# Fitting a nanobody to the strands of a DUF6898 protein

A glutamate sits on one strand of our target, a bacterial DUF6898 domain-containing protein, and the starting nanobody gathers its CDR2 loop around it. Hydrogen bonds and nonpolar contacts meet on this one residue. All the structures and outcomes here are model predictions, and none comes from an experiment.

The target sequence: MTDNPLKNREVIIEFQQIGTIVRVSAMDVKTLTEAIIQGPANTPKPILERNALKKLEYTLKKKGIIPA

The starting nanobody: QVQLVESGGGLVQPGGSLRLSCAASGFTSSSLIISSMGWFRQAPGQGLEAVAAIISIRGTKYYADSVKGRFTISRDNSKNTLYLQMNSLRAEDTAVYYCAAVVLDLGLGDETEKYWGQGTLVTVSS

Predicted structure:
């Protein structure tokens, strides 16, 4: 709907390397809604971040927290 | 299955302190892990407000503006217990405080599920 449906929301992103895999957590702090993705450790962080934010957006829409 | 139990609420005068605890239990599989935990509160007749959270494994902390500098969130991963130290309490902090946890099942990939406690009442009154 909007260009960046997360832009007015406070989101915290964390990265954790687990061997050859990186786990990325993106959390909407006001609702404690958390999306988790994993990717190869050699993936550029901006790509991992973008993918985590896309999944958070999907999750917030699915739960009715933001408009579909 | 996963169960959260809050404790530590009570009646306190303005300026006083309380420490809330939230114990997580009921894990049926070793593949279940707690990712994030947080505290929410609801005053009578009001909506639910996020108070503080600890995010994921690195433990980044979030605080609502209304509690910054007064409340401290902490977590003991060995006991699956979340704490909220509340100092300099004010009448507007009066609410039922709920613990929430985001649980990840490593056996099912990347899906998360959120669990809530039943709440503990904090009353700040002179």
């Amino acid at each position: 709907m909007t260009d960046n449906p997360l832009k007015n929301r406070e989101v915290i992103i964390e990265f954790q390397q687990i061997g050859t895999i990186v786990r990325v957590s993106a959390m909407d702090v006001k609702t404690l809604t958390e999306a988790i993705i994993q990717g190869p450790a050699n993936t550029p962080k901006p790509i991992l971040e973008r993918n985590a934010l896309k999944k958070l957006e999907y999750t917030l829409k699915k739960k009715g927290i933001i408009p579909a | 299955q996963v169960q959260l139990v809050e404790s530590g609420g009570g009646l306190v005068q303005p300026g006083g302190s309380l420490r809330l605890s939230c114990a997580a239990s009921g894990f049926t599989s070793s593949s279940l892990i707690i990712s994030s935990m947080g505290w929410f509160r609801q005053a009578p007749g009001q909506g639910l407000e996020a108070v503080a959270a600890i995010i994921s494994i690195r433990g980044t902390k979030y605080y609502a503006d209304s509690v910054k500098g007064r409340f401290t969130i902490s977590r003991d991963n060995s006991k699956n217990t979340l704490y909220l130290q509340m100092n300099s309490l004010r009448a507007e902090d009066t609410a039922v405080y709920y613990c929430a946890a985001v649980v990840l099942d490593l056996g099912l990939g990347d899906e998360t599920e959120k669990y809530w406690g039943q709440g503990t009442l904090v009353t700040v009154s002179s």

Numbering runs sequentially along each chain, without an antibody scheme. The glutamate is target E14. Nearby, the binder's CDR1 serines hydrogen-bond to target E34, while CDR3 covers target L32 and I36 and reaches K55 on a target helix. Every edit is in the binder, and each mutant is built on and compared with the current lead, the best design so far.

## Around target L32, E34 and I36

With A100F and K114M, predicted binding suffers. In the current lead, binder A100 only grazes target L32, while binder K114 rests on that leucine and hydrogen-bonds to the backbone of target T31. Methionine cannot donate that bond, and phenylalanine may crowd its neighbours, but the mutant has no reliable pose to test either idea.

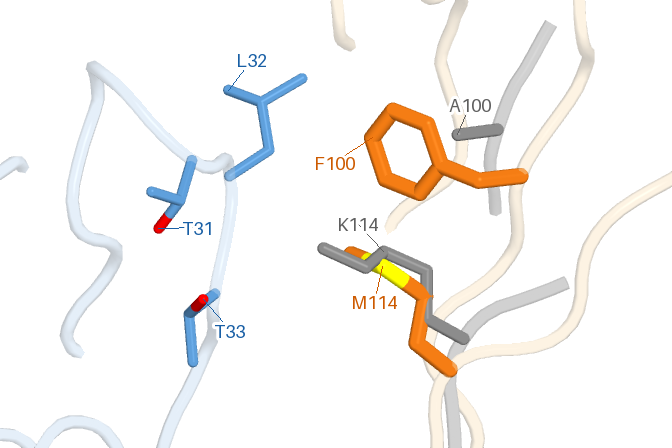
K114M and A100F beside target T31, L32 and T33, with old side chains gray, new ones orange and target residues blue. These views use one predicted model apiece and draw its polar contacts as dashes; the text counts only contacts that most of the models share.

Next comes S36T with V102L, a pair predicted to hurt binding. Binder S36 hydrogen-bonds to target E34, and binder V102 lies against target L32 and E34. Both edits add a carbon and change the side chain's shape. The mutant cannot be placed with confidence, so the cause stays open.

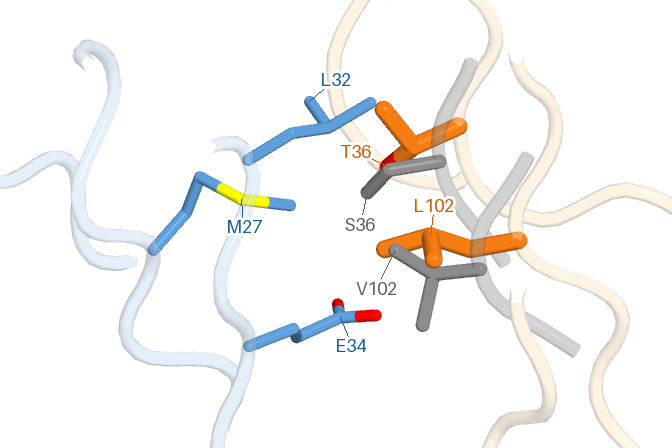
V102L and S36T near target M27, L32 and E34.

For L104I, predicted affinity goes up. Both side chains lie against target I36. Elsewhere, binder S36 gains a backbone hydrogen bond to target E34, and binder D110 loses one to target K55. Isoleucine's earlier branch may settle the loop differently, though the contacts do not clearly explain the gain. This mutant becomes the current lead.

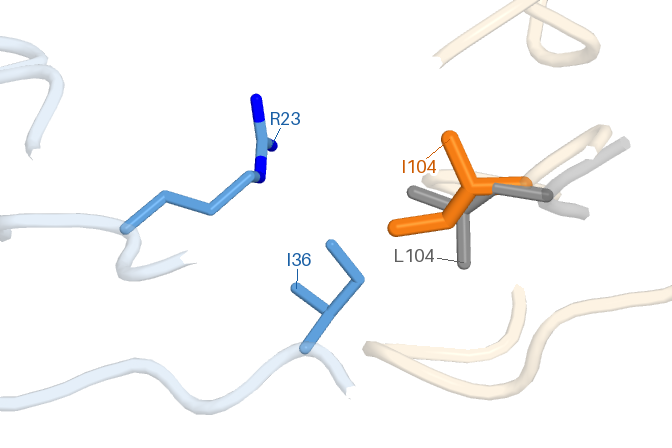
L104I beside target R23 and I36.

With V102I, modelled binding suffers. The longer side chain keeps target E34 but trades target L32 for M27. Binder K114 also slips off that leucine, and binder S36 loses its new backbone bond. The extra carbon seems to shift the packing away from target L32.

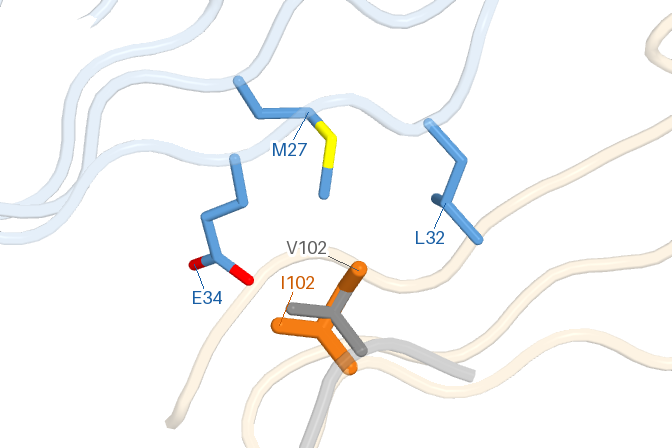
V102I among target M27, L32 and E34.

## CDR3 and target K55

Testing G109I with D110A gives weaker predicted binding. Glycine has no steady partner, whereas binder I109 reaches target Q38. Binder A110 makes a backbone hydrogen bond to target K55, but the aspartate's salt bridge is gone. Losing that charge pair is a plausible cost, as is losing glycine's flexibility.

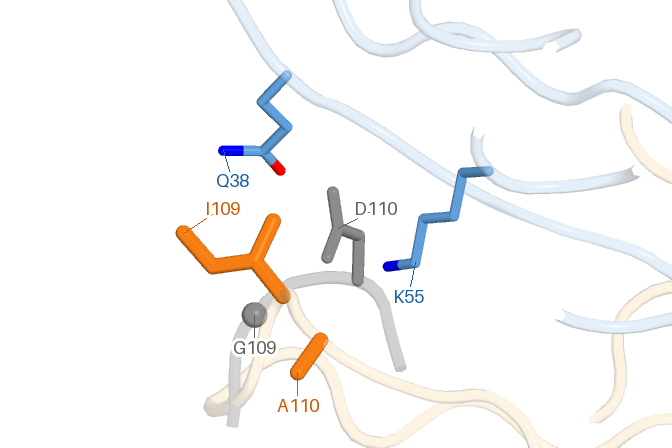
D110A and G109I near target Q38 and K55, with the old binder laid onto the new pose.

For A101G with G109A, predicted affinity stays about level. Binder position 101 skims target L32 with or without its methyl group, and the new A109 just brushes target K55. Neither position appears to bear much load, and the current lead stays.

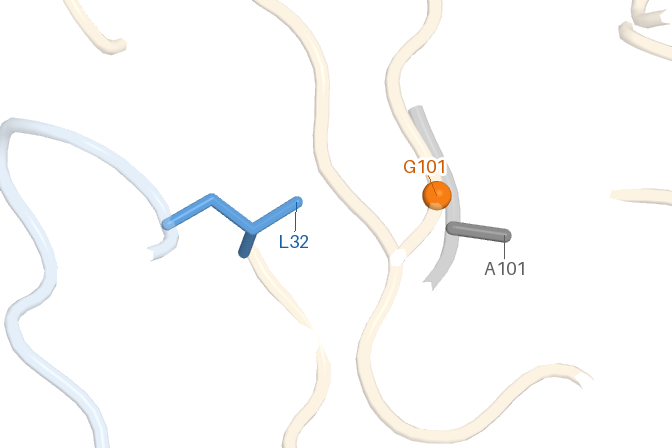
A101G beside target L32.

## CDR2 along the target's E14 strand

With I57L, predicted binding weakens. Binder I57 lies against target E14 and Q16 and makes a backbone hydrogen bond to E14. Leucine only grazes those residues and target R23. Binder R58 and S36 also lose backbone bonds to target E14 and E34, respectively, suggesting that leucine unseats the loop in this setting.

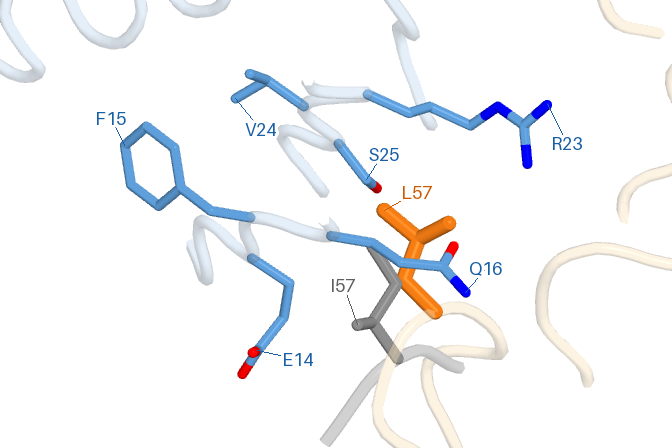
I57L with target E14, Q16, R23 and their neighbours.

The combination of I55V, R58Y and T112R is predicted to hurt binding badly. In the current lead, binder I55 covers target I12, E14 and M27, binder R58 makes a backbone bond to target E14, and binder T112 bonds to the backbone of target E34. No dependable pose emerges, and the damage cannot be assigned to one edit.

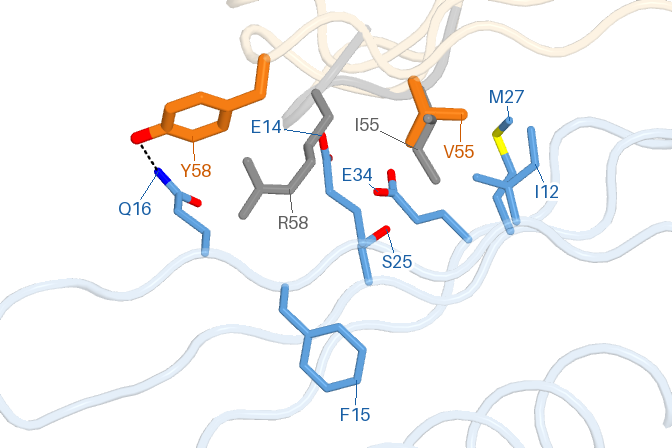
I55V and R58Y near target I12, E14, Q16 and M27.

For Y62S with A100F, predicted affinity drops sharply. Binder Y62 leans on target E10 and V29, a reach that serine probably cannot match. A100F again puts a large ring where alanine just meets target L32. Both mutants carrying it lack a trustworthy pose, which casts suspicion on that edit without isolating it.

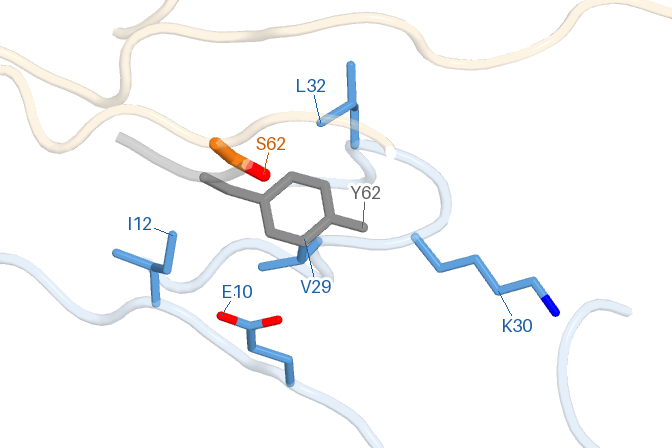
Y62S near target E10, I12 and V29.

With I55P and I57L, predicted binding improves. Proline keeps isoleucine's contacts with target I12, E14 and M27. Binder L57 now spreads beyond target E14 and Q16 onto R23, V24 and S25, adding a backbone bond to Q16. Binder S56 gains hydrogen bonds to target E34, while binder S36 gives up one there and bonds to the backbone of target L32.

Since I57L alone ranks worse, proline's constrained backbone plausibly shapes the loop so that leucine fits. Both edits join the current lead.

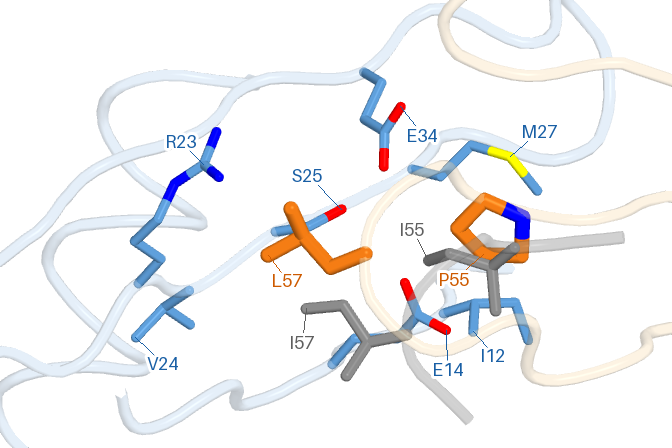
I57L and I55P against target I12, E14, R23, V24, S25 and M27.

## The flanks of the site

Testing Y62V with T112W leaves predicted binding about the same. Valine keeps tyrosine's contacts with target I12 and V29 but loses its hydrogen bond and packing with target E10. Tryptophan gives up threonine's side-chain bond to target K63, keeps the backbone one, and lies across target T33, T59, K63 and I65. Gains and losses may cancel, and neither edit is kept.

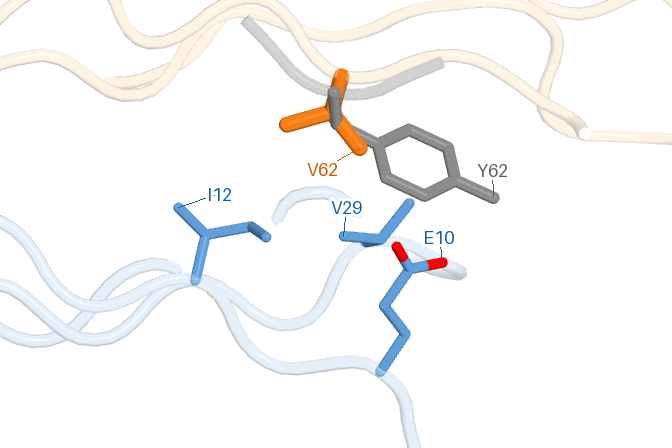
Y62V beside target E10, I12 and V29.

For S35G, I54Y and R58Y, predicted affinity is roughly flat. Glycine drops serine's hydrogen bond to target E34, and binder Y54 finds no steady partner where isoleucine grazed target M27. Binder Y58 loses arginine's packing along target E14, F15 and Q16 but preserves the backbone bond to E14, which may matter more than the side chain. The current lead is unchanged.

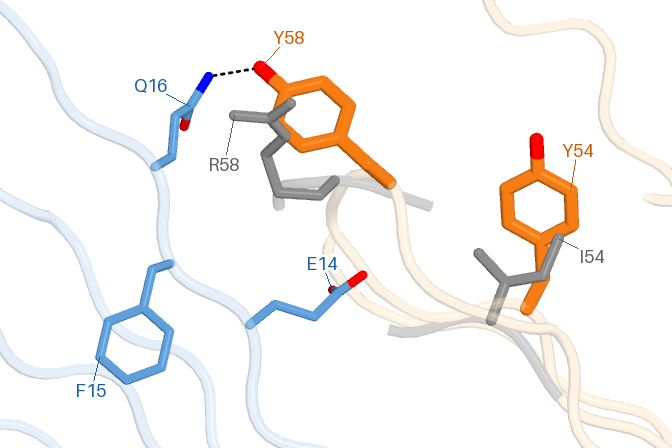
R58Y and I54Y with target E14, F15 and Q16.

## Across the strands and toward target K63

With I34F, V102Y and K114M, modelled binding improves. Binder I34 has no stable contact, but phenylalanine reaches target R23 and I36. Binder Y102 extends from target L32, valine's only partner, to T33, E34 and K63. Binder M114 replaces lysine's bond to the target T31 backbone with packing against target L32. Binder I104 and L106 also settle onto target I36.

Broader coverage of these nonpolar surfaces is a reasonable explanation, although no single edit can claim the credit. All three enter the current lead.

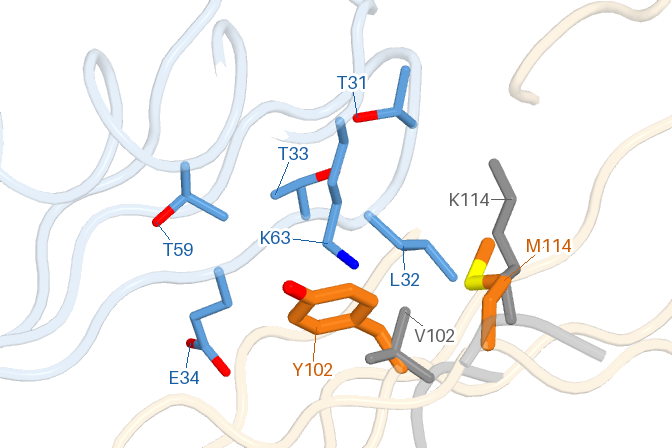
V102Y and K114M near target T31, L32, T33, E34 and K63.

The set F34I, L57I and M114K is predicted to hurt binding severely. Binder position 34 lets go of target R23 and I36. Binder I57 keeps leucine's packing but loses the backbone bond to target Q16, and binder K114 leaves target L32 to bond with the T31 backbone again. Together, these reversions suggest that binder P55 and Y102 are not enough without their companion edits.

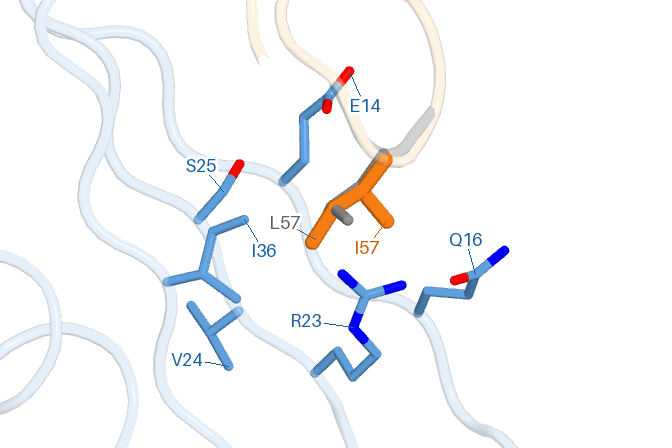
L57I among target E14, Q16, R23, V24 and S25.

For P55T, predicted affinity goes down. Threonine touches target I12, E14 and M27, as proline does, and even adds a hydrogen bond to E14. However, binder L57 loses both its backbone bond and its packing with that glutamate. This fits the idea that proline helps by positioning the rest of the loop.

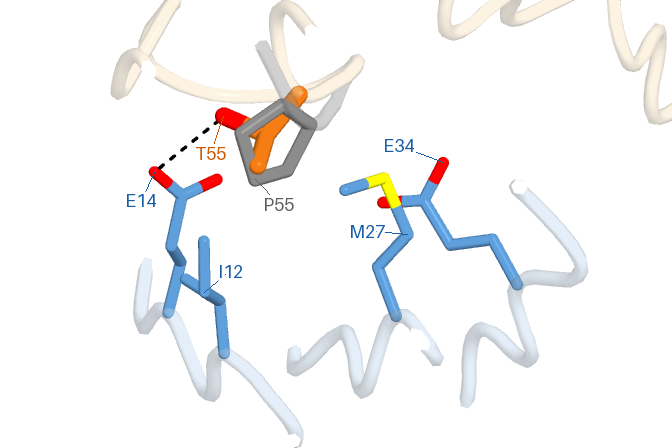
P55T beside target I12, E14, M27 and E34.

With L57E and Y102R, predicted binding suffers greatly. Glutamate loses leucine's backbone bonds and broad packing, and merely brushes target R23 despite their opposite charges. Arginine stays on target L32 and hydrogen-bonds to T33 and the T31 backbone, but puts a positive charge near target K63, where tyrosine packed. Lost coverage and repulsion probably both contribute.

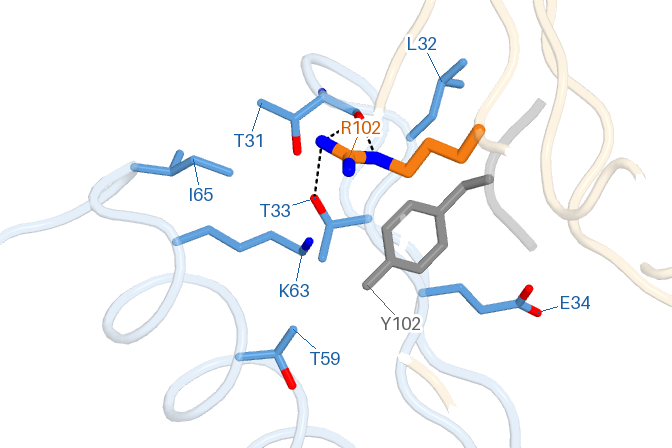
Y102R near target T31, L32, T33 and K63.

## The patch at target I12, E14 and M27

Testing T60I gives much weaker predicted binding. Isoleucine retains threonine's packing against target I12 and E14, along with the backbone bond, but has no hydroxyl for the side-chain bond to E14. Binder L57 also loses its backbone bond there. Because this edit comes alone, it is good evidence that the small polar threonine helps anchor the loop.

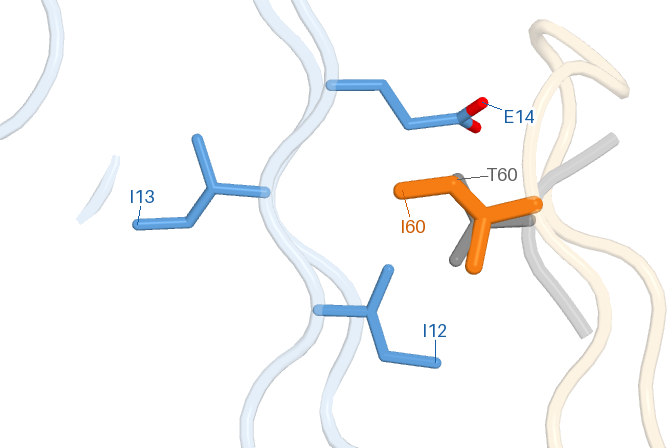
T60I beside target I12, I13 and E14.

For P55T, L57S and R58S, predicted affinity falls steeply. In the current lead, these binder positions cover a stretch that includes target I12, E14, Q16, R23 and M27. Removing proline's constraint and shortening both longer side chains could loosen all of it, but the mutant's pose is too uncertain to say.

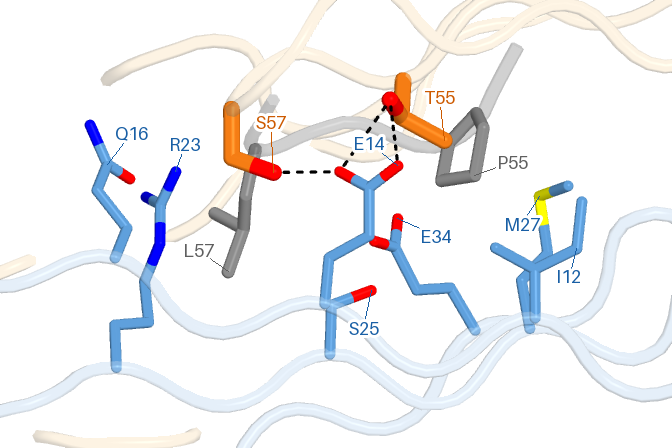
L57S and P55T near target I12, E14, Q16, R23 and M27.

With S36G, P55I and R58S, predicted binding suffers heavily. Glycine removes the side chain of binder S36, which touches target M27 and bonds to the target L32 backbone. Serine shortens the residue lying along target E14 to Q16, and P55I recreates the binder I55 and L57 pairing that fared poorly before. With no reliable pose, each remains only a possible cause.

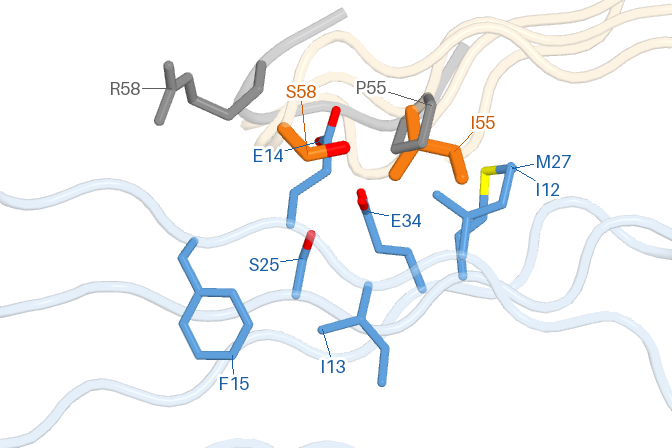
P55I and R58S near target I12, E14, F15 and M27, with the mutant laid onto the earlier design's pose.

## What this target wants

The best design overall carries I34F, I55P, I57L, V102Y, L104I and K114M. It is predicted to bind far better than the starting nanobody, and its interface is modelled with confidence.

Its sequence: QVQLVESGGGLVQPGGSLRLSCAASGFTSSSLIFSSMGWFRQAPGQGLEAVAAIPSLRGTKYYADSVKGRFTISRDNSKNTLYLQMNSLRAEDTAVYYCAAYVIDLGLGDETEMYWGQGTLVTVSS

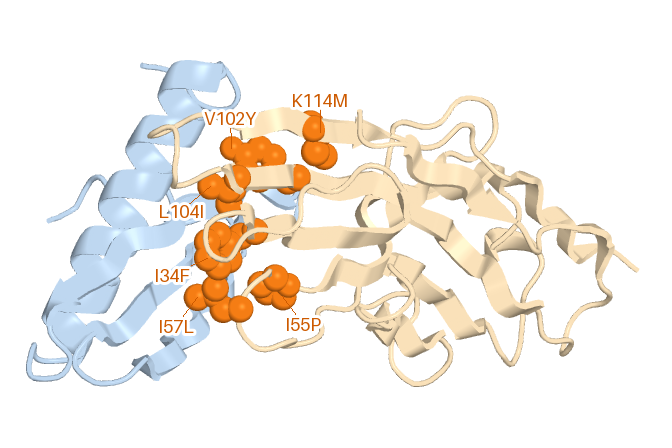
The whole final complex, with the target pale blue, the binder pale orange and side chains that differ from the start as orange spheres.

The predictions favor a CDR2 loop held closely against target E14, with backbone hydrogen bonds from binder positions 57 through 60 and a hydroxyl from T60. Binder P55 and L57 are favored as a pair: proline covers target I12 and M27, while leucine reaches target R23 through S25.

On the neighbouring surface, they favor aromatic and nonpolar side chains. Binder F34, I104 and L106 surround target I36, and binder F40, Y102 and M114 cover target L32. The favored design also keeps polar partners for the target's charges, with binder S56 at target E34 and binder D110 at target K55. Binder positions 35, 54 and 101 look more forgiving, though they vary only in combinations.

The predictions argue against replacing the hydroxyl of binder T60 with nonpolar bulk, using L57 without P55, or putting isoleucine at 102. With less certainty, because the edits come in groups, they also disfavor a charged or small polar residue at binder 57, a large ring at binder 100, and a positive charge next to target K63.